User: The target is a beta-lactamase-inhibitor-like PepSY-like domain-containing protein from Bacteroidota.

Target sequence: MKMTILALVFATGFSTVALAQEKKEKNENVKVPAVVEQAFQKKHPNIKAKWEKEDGKYEAGFKQNGKKMSVLYTAAGTMEESEIEIAADQLPASVPQYITQHKLGPIKEAAKITKANGTVLYEAEVKSGDALFDVKGNFVTLKKD

Starting minibinder: MKSAKELLSEILNTALILAAKKPNEKEEAKKLLKELKKILKEFKKEYPELEDIYNQAIKFIEYYEKGEKEKAIEAYKKLKEMVFDYLESN

All structures and outcomes here are model predictions, untested by experiment.

Categorise the binder change S9L/A20L/F84Q: affinity-enhancing, reducing or neutral.

Model: Strongly affinity-reducing, by prediction. In the parent, binder Ser9 rests on target Gly105, Ala20 on target Ala93, and Phe84 on target Pro106, Ile107 and Lys108. The variant has no reliable pose. Bulkier leucines may crowd the interface, but their effect is inseparable from losing the ring.

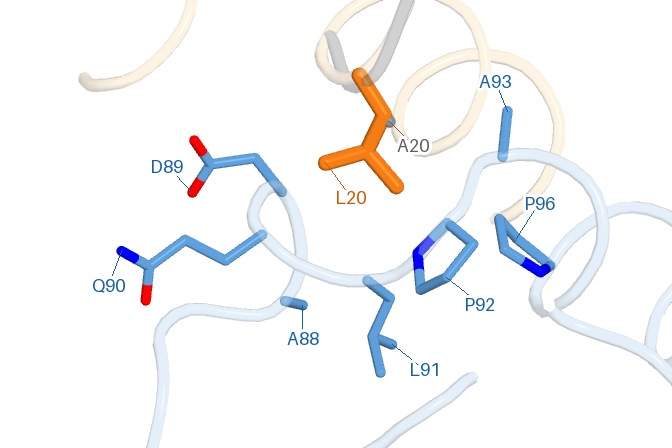
A20L is overlaid on the parent's pose near target Asp89 and Ala93, with the old side chain gray, the new one orange and target residues blue. Throughout, dashed lines are the polar contacts of just the one model drawn; the text follows the consensus of the predictions, so the two can differ.

User: Say what I17D/F84L does to the interaction.

Model: It is predicted to loosen it greatly. Binder Ile17, on helix 1, covers target Pro96 and Gln97. Burying a charged aspartate there is plausibly costly, though no dependable pose shows it.

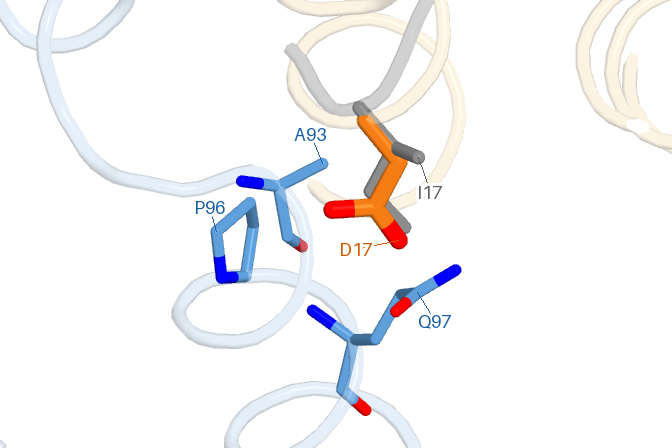
I17D is overlaid on the parent's pose beside target Pro96 and Gln97.

User: Estimate whether L16R/K37L/F84K improves, impairs or maintains binding.

Model: It likely impairs it severely, and the predicted placement is uncertain. Binder Leu16 sits against target Ala88, Asp89 and Pro96, while binder Lys37 makes no lasting contact. Charges at binder positions 16 and 84 probably suit their largely nonpolar surroundings poorly.

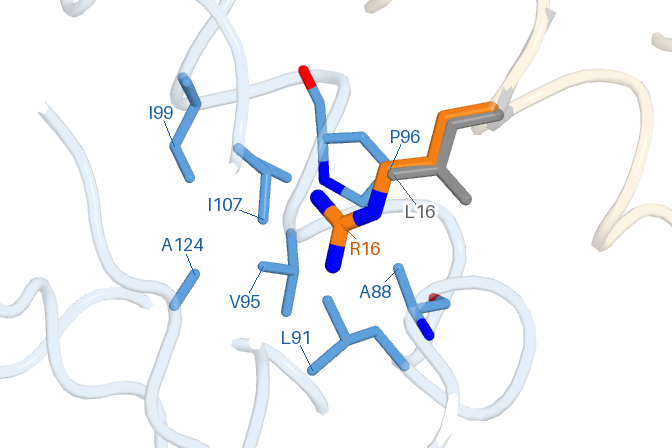
L16R is overlaid on the parent's pose near target Ala88, Pro96 and Ile107.

User: Does I17Q/F84S lose or gain affinity relative to the parent?

Model: It loses much of its predicted affinity and cannot be placed reliably. Both changes put polar groups where hydrophobic ones cover target Pro96 and Pro106, suggesting that even uncharged replacements can be costly.

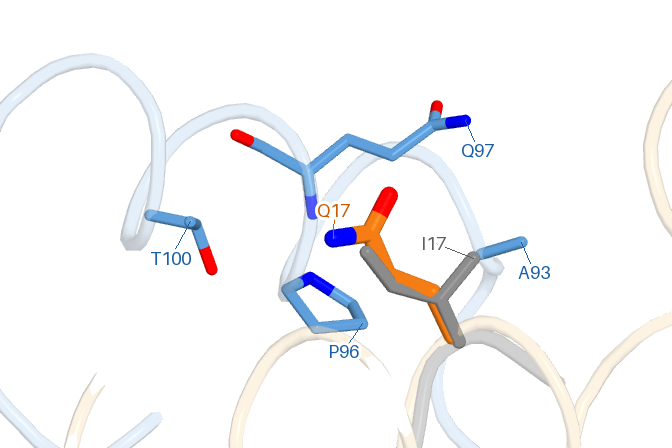
I17Q is overlaid on the parent's pose beside target Pro96 and Gln97.

User: Does N13Q/Y76F strengthen the binder's hold?

Model: No, modelled binding gets far weaker. Binder Asn13 hydrogen-bonds to target Thr100 and the backbone of Gly105 and Ile107, whereas binder Tyr76 only grazes target Ala88. The longer glutamine may upset that network in this parent, but the new pose is unresolved.

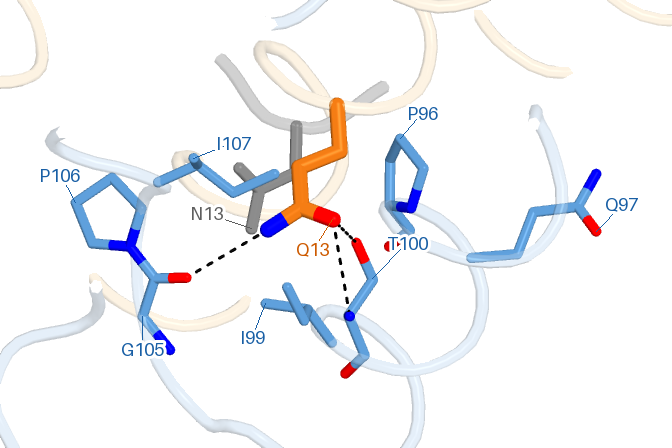
N13Q is shown with target Thr100, Gly105 and Ile107.

User: Is L12Y/I73R something I'd regret ordering?

Model: Probably; predicted binding gets worse. Binder Leu12 brushes target Pro106, and Ile73, on binder helix 4, leans on target Asp89. Arginine could pair with that acid, but there is no trustworthy pose, and the contacts leave the loss unexplained.

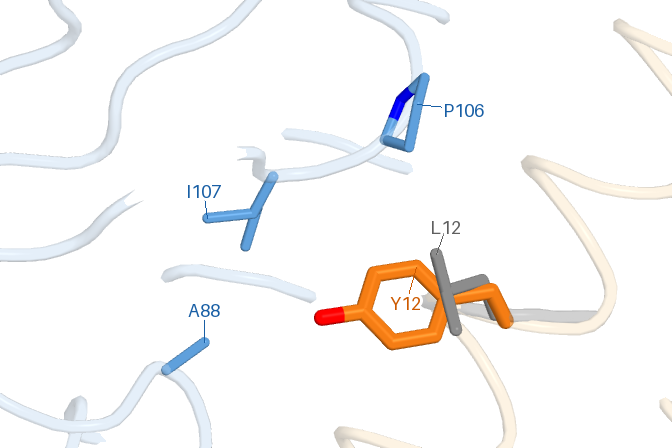
L12Y is shown with target Pro106 and Ile107.

User: How would you categorise S9W/I17L/F84Y?

Model: As sharply affinity-reducing in the model, with no settled pose. Tryptophan may be too large where binder Ser9 meets target Gly105. The subtler changes also alter side chains covering target Pro96 and Pro106, so any of the three could contribute.

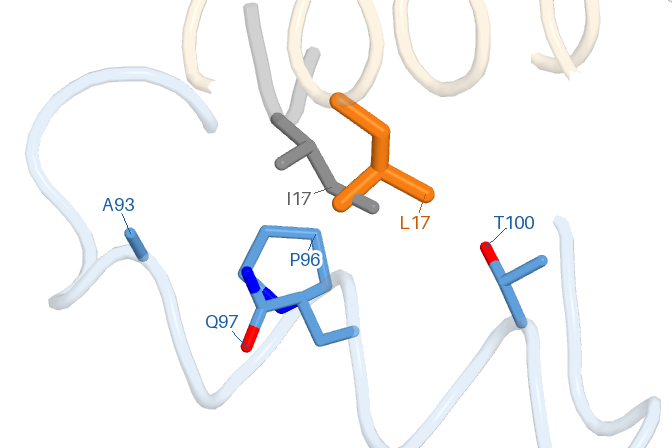
I17L is shown with target Pro96 and Gln97.

User: What does L12Y/N13Q do to the interaction?

Model: It loosens the modelled interaction greatly, so the starting design remains the parent. Two neighbouring binder side chains grow beside target Pro106 and Ile107. The hydrogen bonds of binder Asn13 may be lost, though the new geometry is unclear.

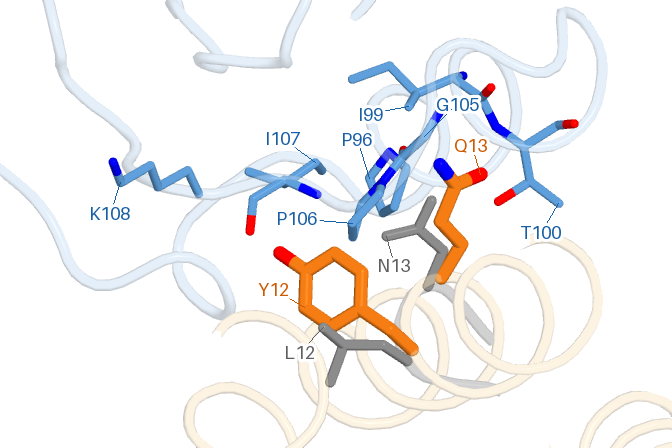
L12Y/N13Q is overlaid on the parent's pose near target Thr100, Pro106 and Ile107.

User: Estimate the effect of L12Y/N13Q/I73R.

Model: It likely improves binding, by a large predicted margin, and becomes the parent. Binder Tyr12 and Gln13 both lie against target Pro106 and hydrogen-bond to the Ile107 backbone, with Gln13 also bonding to target Thr100. Binder Arg73 forms a salt bridge with target Asp89, which binder Ala20 and Tyr76 now contact too.

Without either N13Q or I73R, the remaining pair fares worse than the start, so the benefit depends on the combination. Perhaps the salt bridge steadies a pose in which the larger helix 1 residues fit.

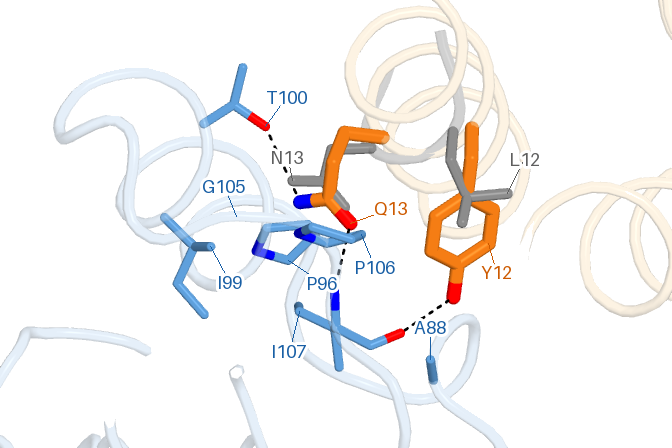
L12Y/N13Q is shown with target Thr100, Pro106 and Ile107.

User: Does Q13M/Y76F lose or gain affinity against this parent?

Model: It gains predicted affinity, and both changes carry forward. Binder Met13 gives up glutamine's hydrogen bonds to nestle among target Pro96, Ile99, Pro106 and Ile107, a nonpolar patch that plausibly suits its flexible hydrophobic chain. Binder Phe76 keeps the contact with target Asp89, against which binder Arg73 now packs as well. This step isolates neither change.

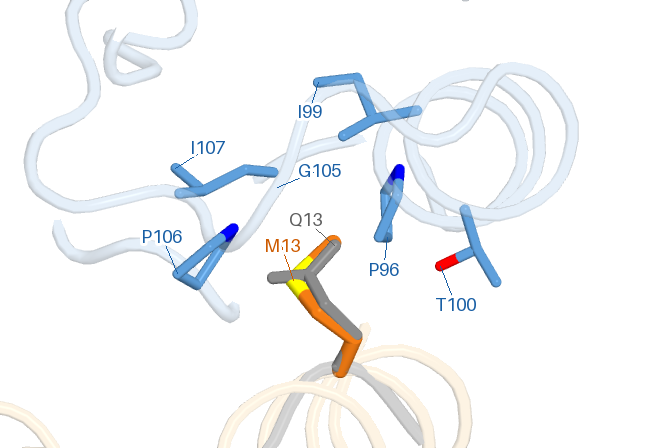
Q13M is shown with target Pro96, Ile99, Pro106 and Ile107.

User: Does L16M/R73N strengthen the hold on the target?

Model: No, computed binding gets much weaker. Binder Leu16 spans target Ala88, Asp89, Pro96 and Ile107, but methionine keeps only Ala88. The short, neutral binder Asn73 loses the salt bridge. Binder Ala20 and Phe76 also lose contacts, suggesting that this side of the interface loosens.

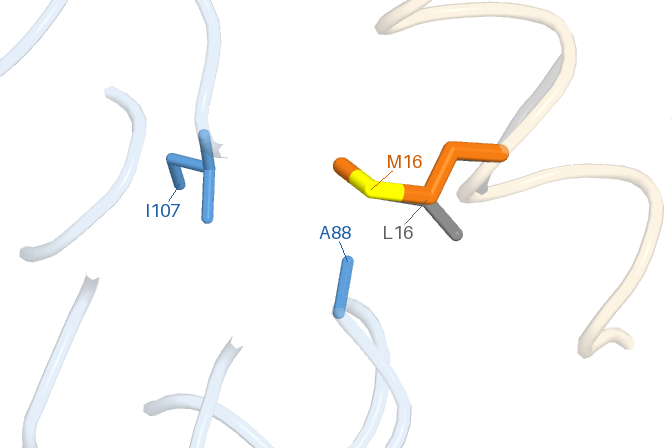
L16M is shown near target Ala88 and Ile107, with the parent overlaid on the new pose.

User: Would I regret ordering K21A/R73N?

Model: Probably; binding is expected to worsen. Binder Lys21, in a loop, only skims the target, so the lost salt bridge to target Asp89 is the likelier cause. The drop is smaller than with L16M/R73N, hinting that binder Leu16 matters too.

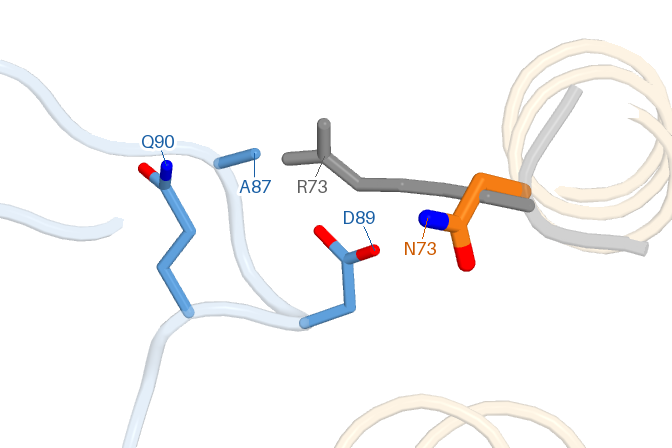
R73N is shown with target Asp89.

User: Categorise L16M/I17D/V83I.

Model: Strongly affinity-reducing, as computed, with no credible pose. Binder Val83 has no stable target contact, but Leu16 and Ile17 both cover target Pro96. Reshaping one and charging the other probably spoils that hydrophobic cover.

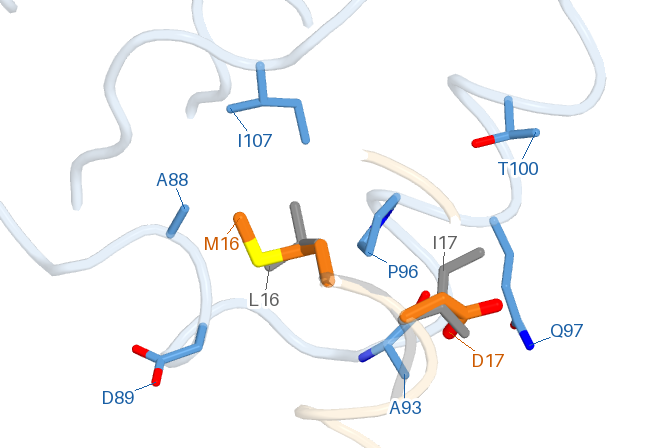
L16M/I17D is overlaid on the parent's pose near target Ala88, Pro96 and Gln97.

User: Say what L16I/R73Y/F76D does to the interaction.

Model: It loosens it greatly in the prediction, leaving the placement uncertain. Target Asp89 loses its positive partner, binder Arg73, and an acid replaces the neighbouring binder Phe76, which could cause repulsion. Isoleucine's different branching may also fit binder position 16 poorly.

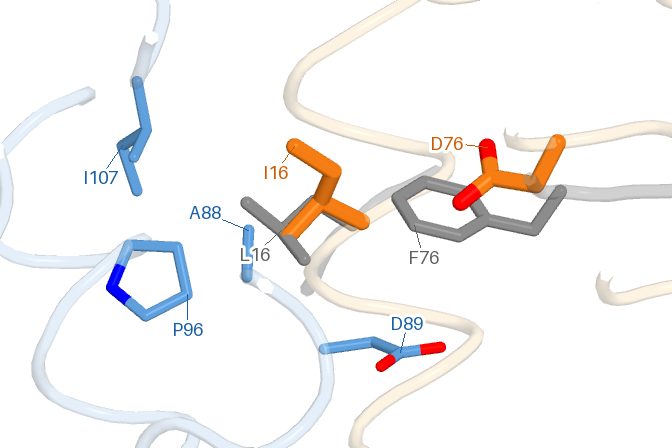
L16I/F76D is shown with target Ala88, Asp89 and Pro96.

User: Estimate whether E28D/K80E/F84L improves, impairs or maintains binding.

Model: It likely maintains it; the prediction is about level, and the parent stays. Binder Glu28 loses its hydrogen bond to target Gln97, and binder Lys80 its bond to the target Lys108 backbone. Binder Leu84 makes only glancing contact, and the salt bridge from binder Glu88 to target Lys108 goes. Binder Leu87 newly meets target Pro106, which may compensate, though the contacts hardly explain such tolerance.

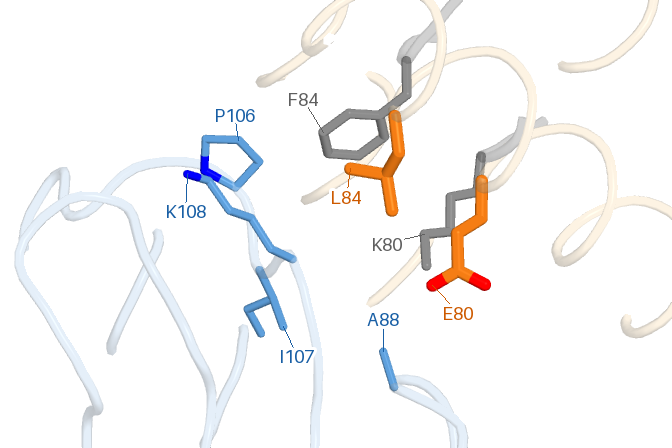
K80E/F84L is shown with target Ala88, Pro106, Ile107 and Lys108.

User: Does Y12E/F76W/E88D lose or gain affinity?

Model: It loses predicted affinity heavily. Binder Tyr12 covers target Pro106 and Ile107 and bonds to the latter's backbone, whereas glutamate scarcely reaches Pro106. Binder Trp76 still meets target Asp89, but binder Asp88 drops the bridge to target Lys108. The previous step tolerates losing that bridge, which points toward the tyrosine without isolating it.

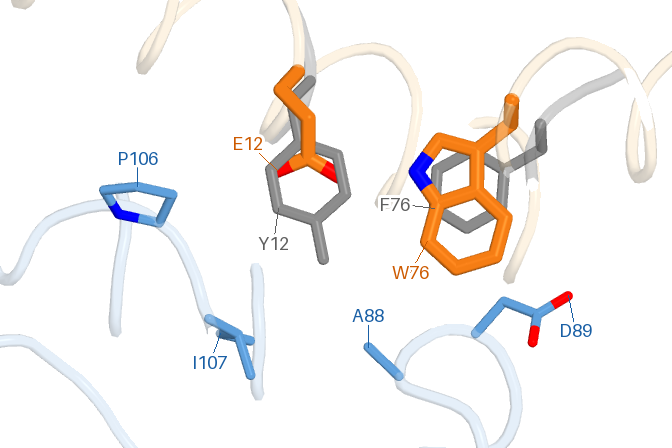
Y12E/F76W is shown with target Ala88, Asp89, Pro106 and Ile107.

User: Does M13I/I17S strengthen binding?

Model: No, it is predicted to get far weaker, and no firm pose emerges. Isoleucine may lack the reach of binder Met13 toward target Ile99, while serine offers target Pro96 and Gln97 much less surface than binder Ile17.

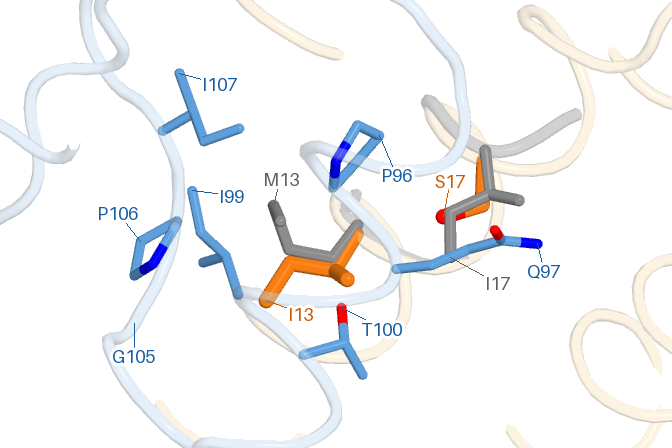
M13I/I17S is overlaid on the parent's pose near target Pro96, Gln97 and Ile99.

User: Is Y12F/I17V/K22T an order I'd regret?

Model: Probably; modelled binding gets much worse. Lacking the hydroxyl, binder Phe12 keeps target Pro106 but loses both the packing and the hydrogen bond with Ile107. Binder Val17 retains its partners and loop position 22 stays marginal, so the hydroxyl is the leading suspect, although valine's smaller size could contribute.

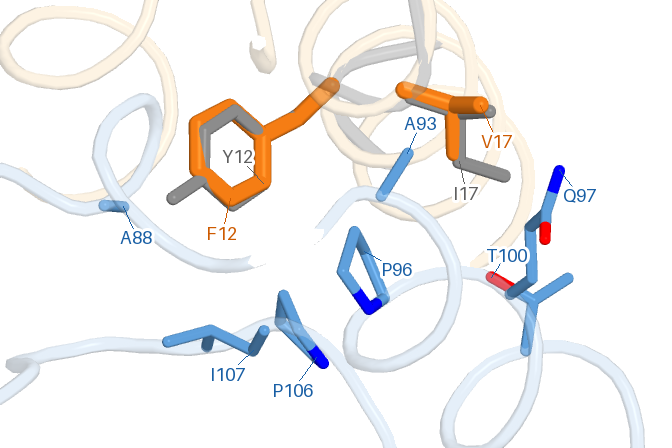
Y12F/I17V is shown with target Pro96, Gln97, Pro106 and Ile107.

User: Categorise S9Y/L16W/E28N.

Model: Strongly affinity-reducing, by prediction. Large rings replace binder Ser9, beside target Pro106, and binder Leu16, between target Ala88 and Pro96. Crowding is plausible, and binder Asn28 may fall short of target Gln97, but the pose is too uncertain to tell.

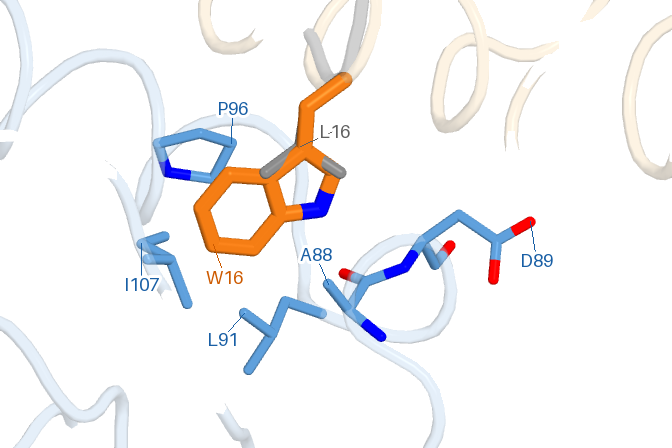
L16W is overlaid on the parent's pose near target Ala88, Asp89, Pro96 and Ile107.

User: Which design ranks best overall, and what does this target want?

Model: The best carries L12Y/N13M/I73R/Y76F and is predicted to bind far better than the start, with a confidently modelled interface.

Its sequence: MKSAKELLSEIYMTALILAAKKPNEKEEAKKLLKELKKILKEFKKEYPELEDIYNQAIKFIEYYEKGEKEKAREAFKKLKEMVFDYLESN

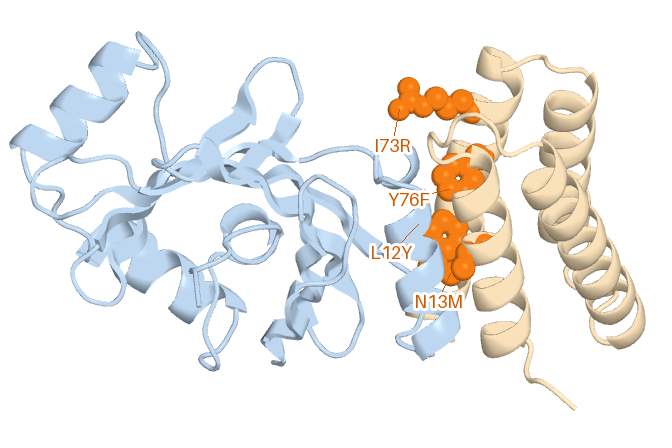
The whole final complex shows the target in pale blue and the binder in pale orange, with side chains that differ from the start as orange spheres.

The predictions favor a hydrophobic face on binder helix 1, with flexible Met13, Leu16 and Ile17 covering target Pro96, Ile99, Pro106 and Ile107. Beside them, binder Tyr12 supplies a ring for packing and a hydroxyl for the target backbone. On binder helix 4, they favor a long, positive Arg73 paired with target Asp89, and aromatic Phe76 alongside. The contacts from binder positions 28, 80, 84 and 88 to target Gln97 and Lys108 appear more negotiable once this core is present.

They disfavor variants with polar or charged residues at binder positions 16 and 17, bulky ones at 9 or 16, or loss of the Tyr12 hydroxyl or the Arg73 salt bridge. Even conservative helix 1 changes appear in poor variants. These preferences are inferred from grouped changes, and a residue that fares badly in one combination can fare well in another.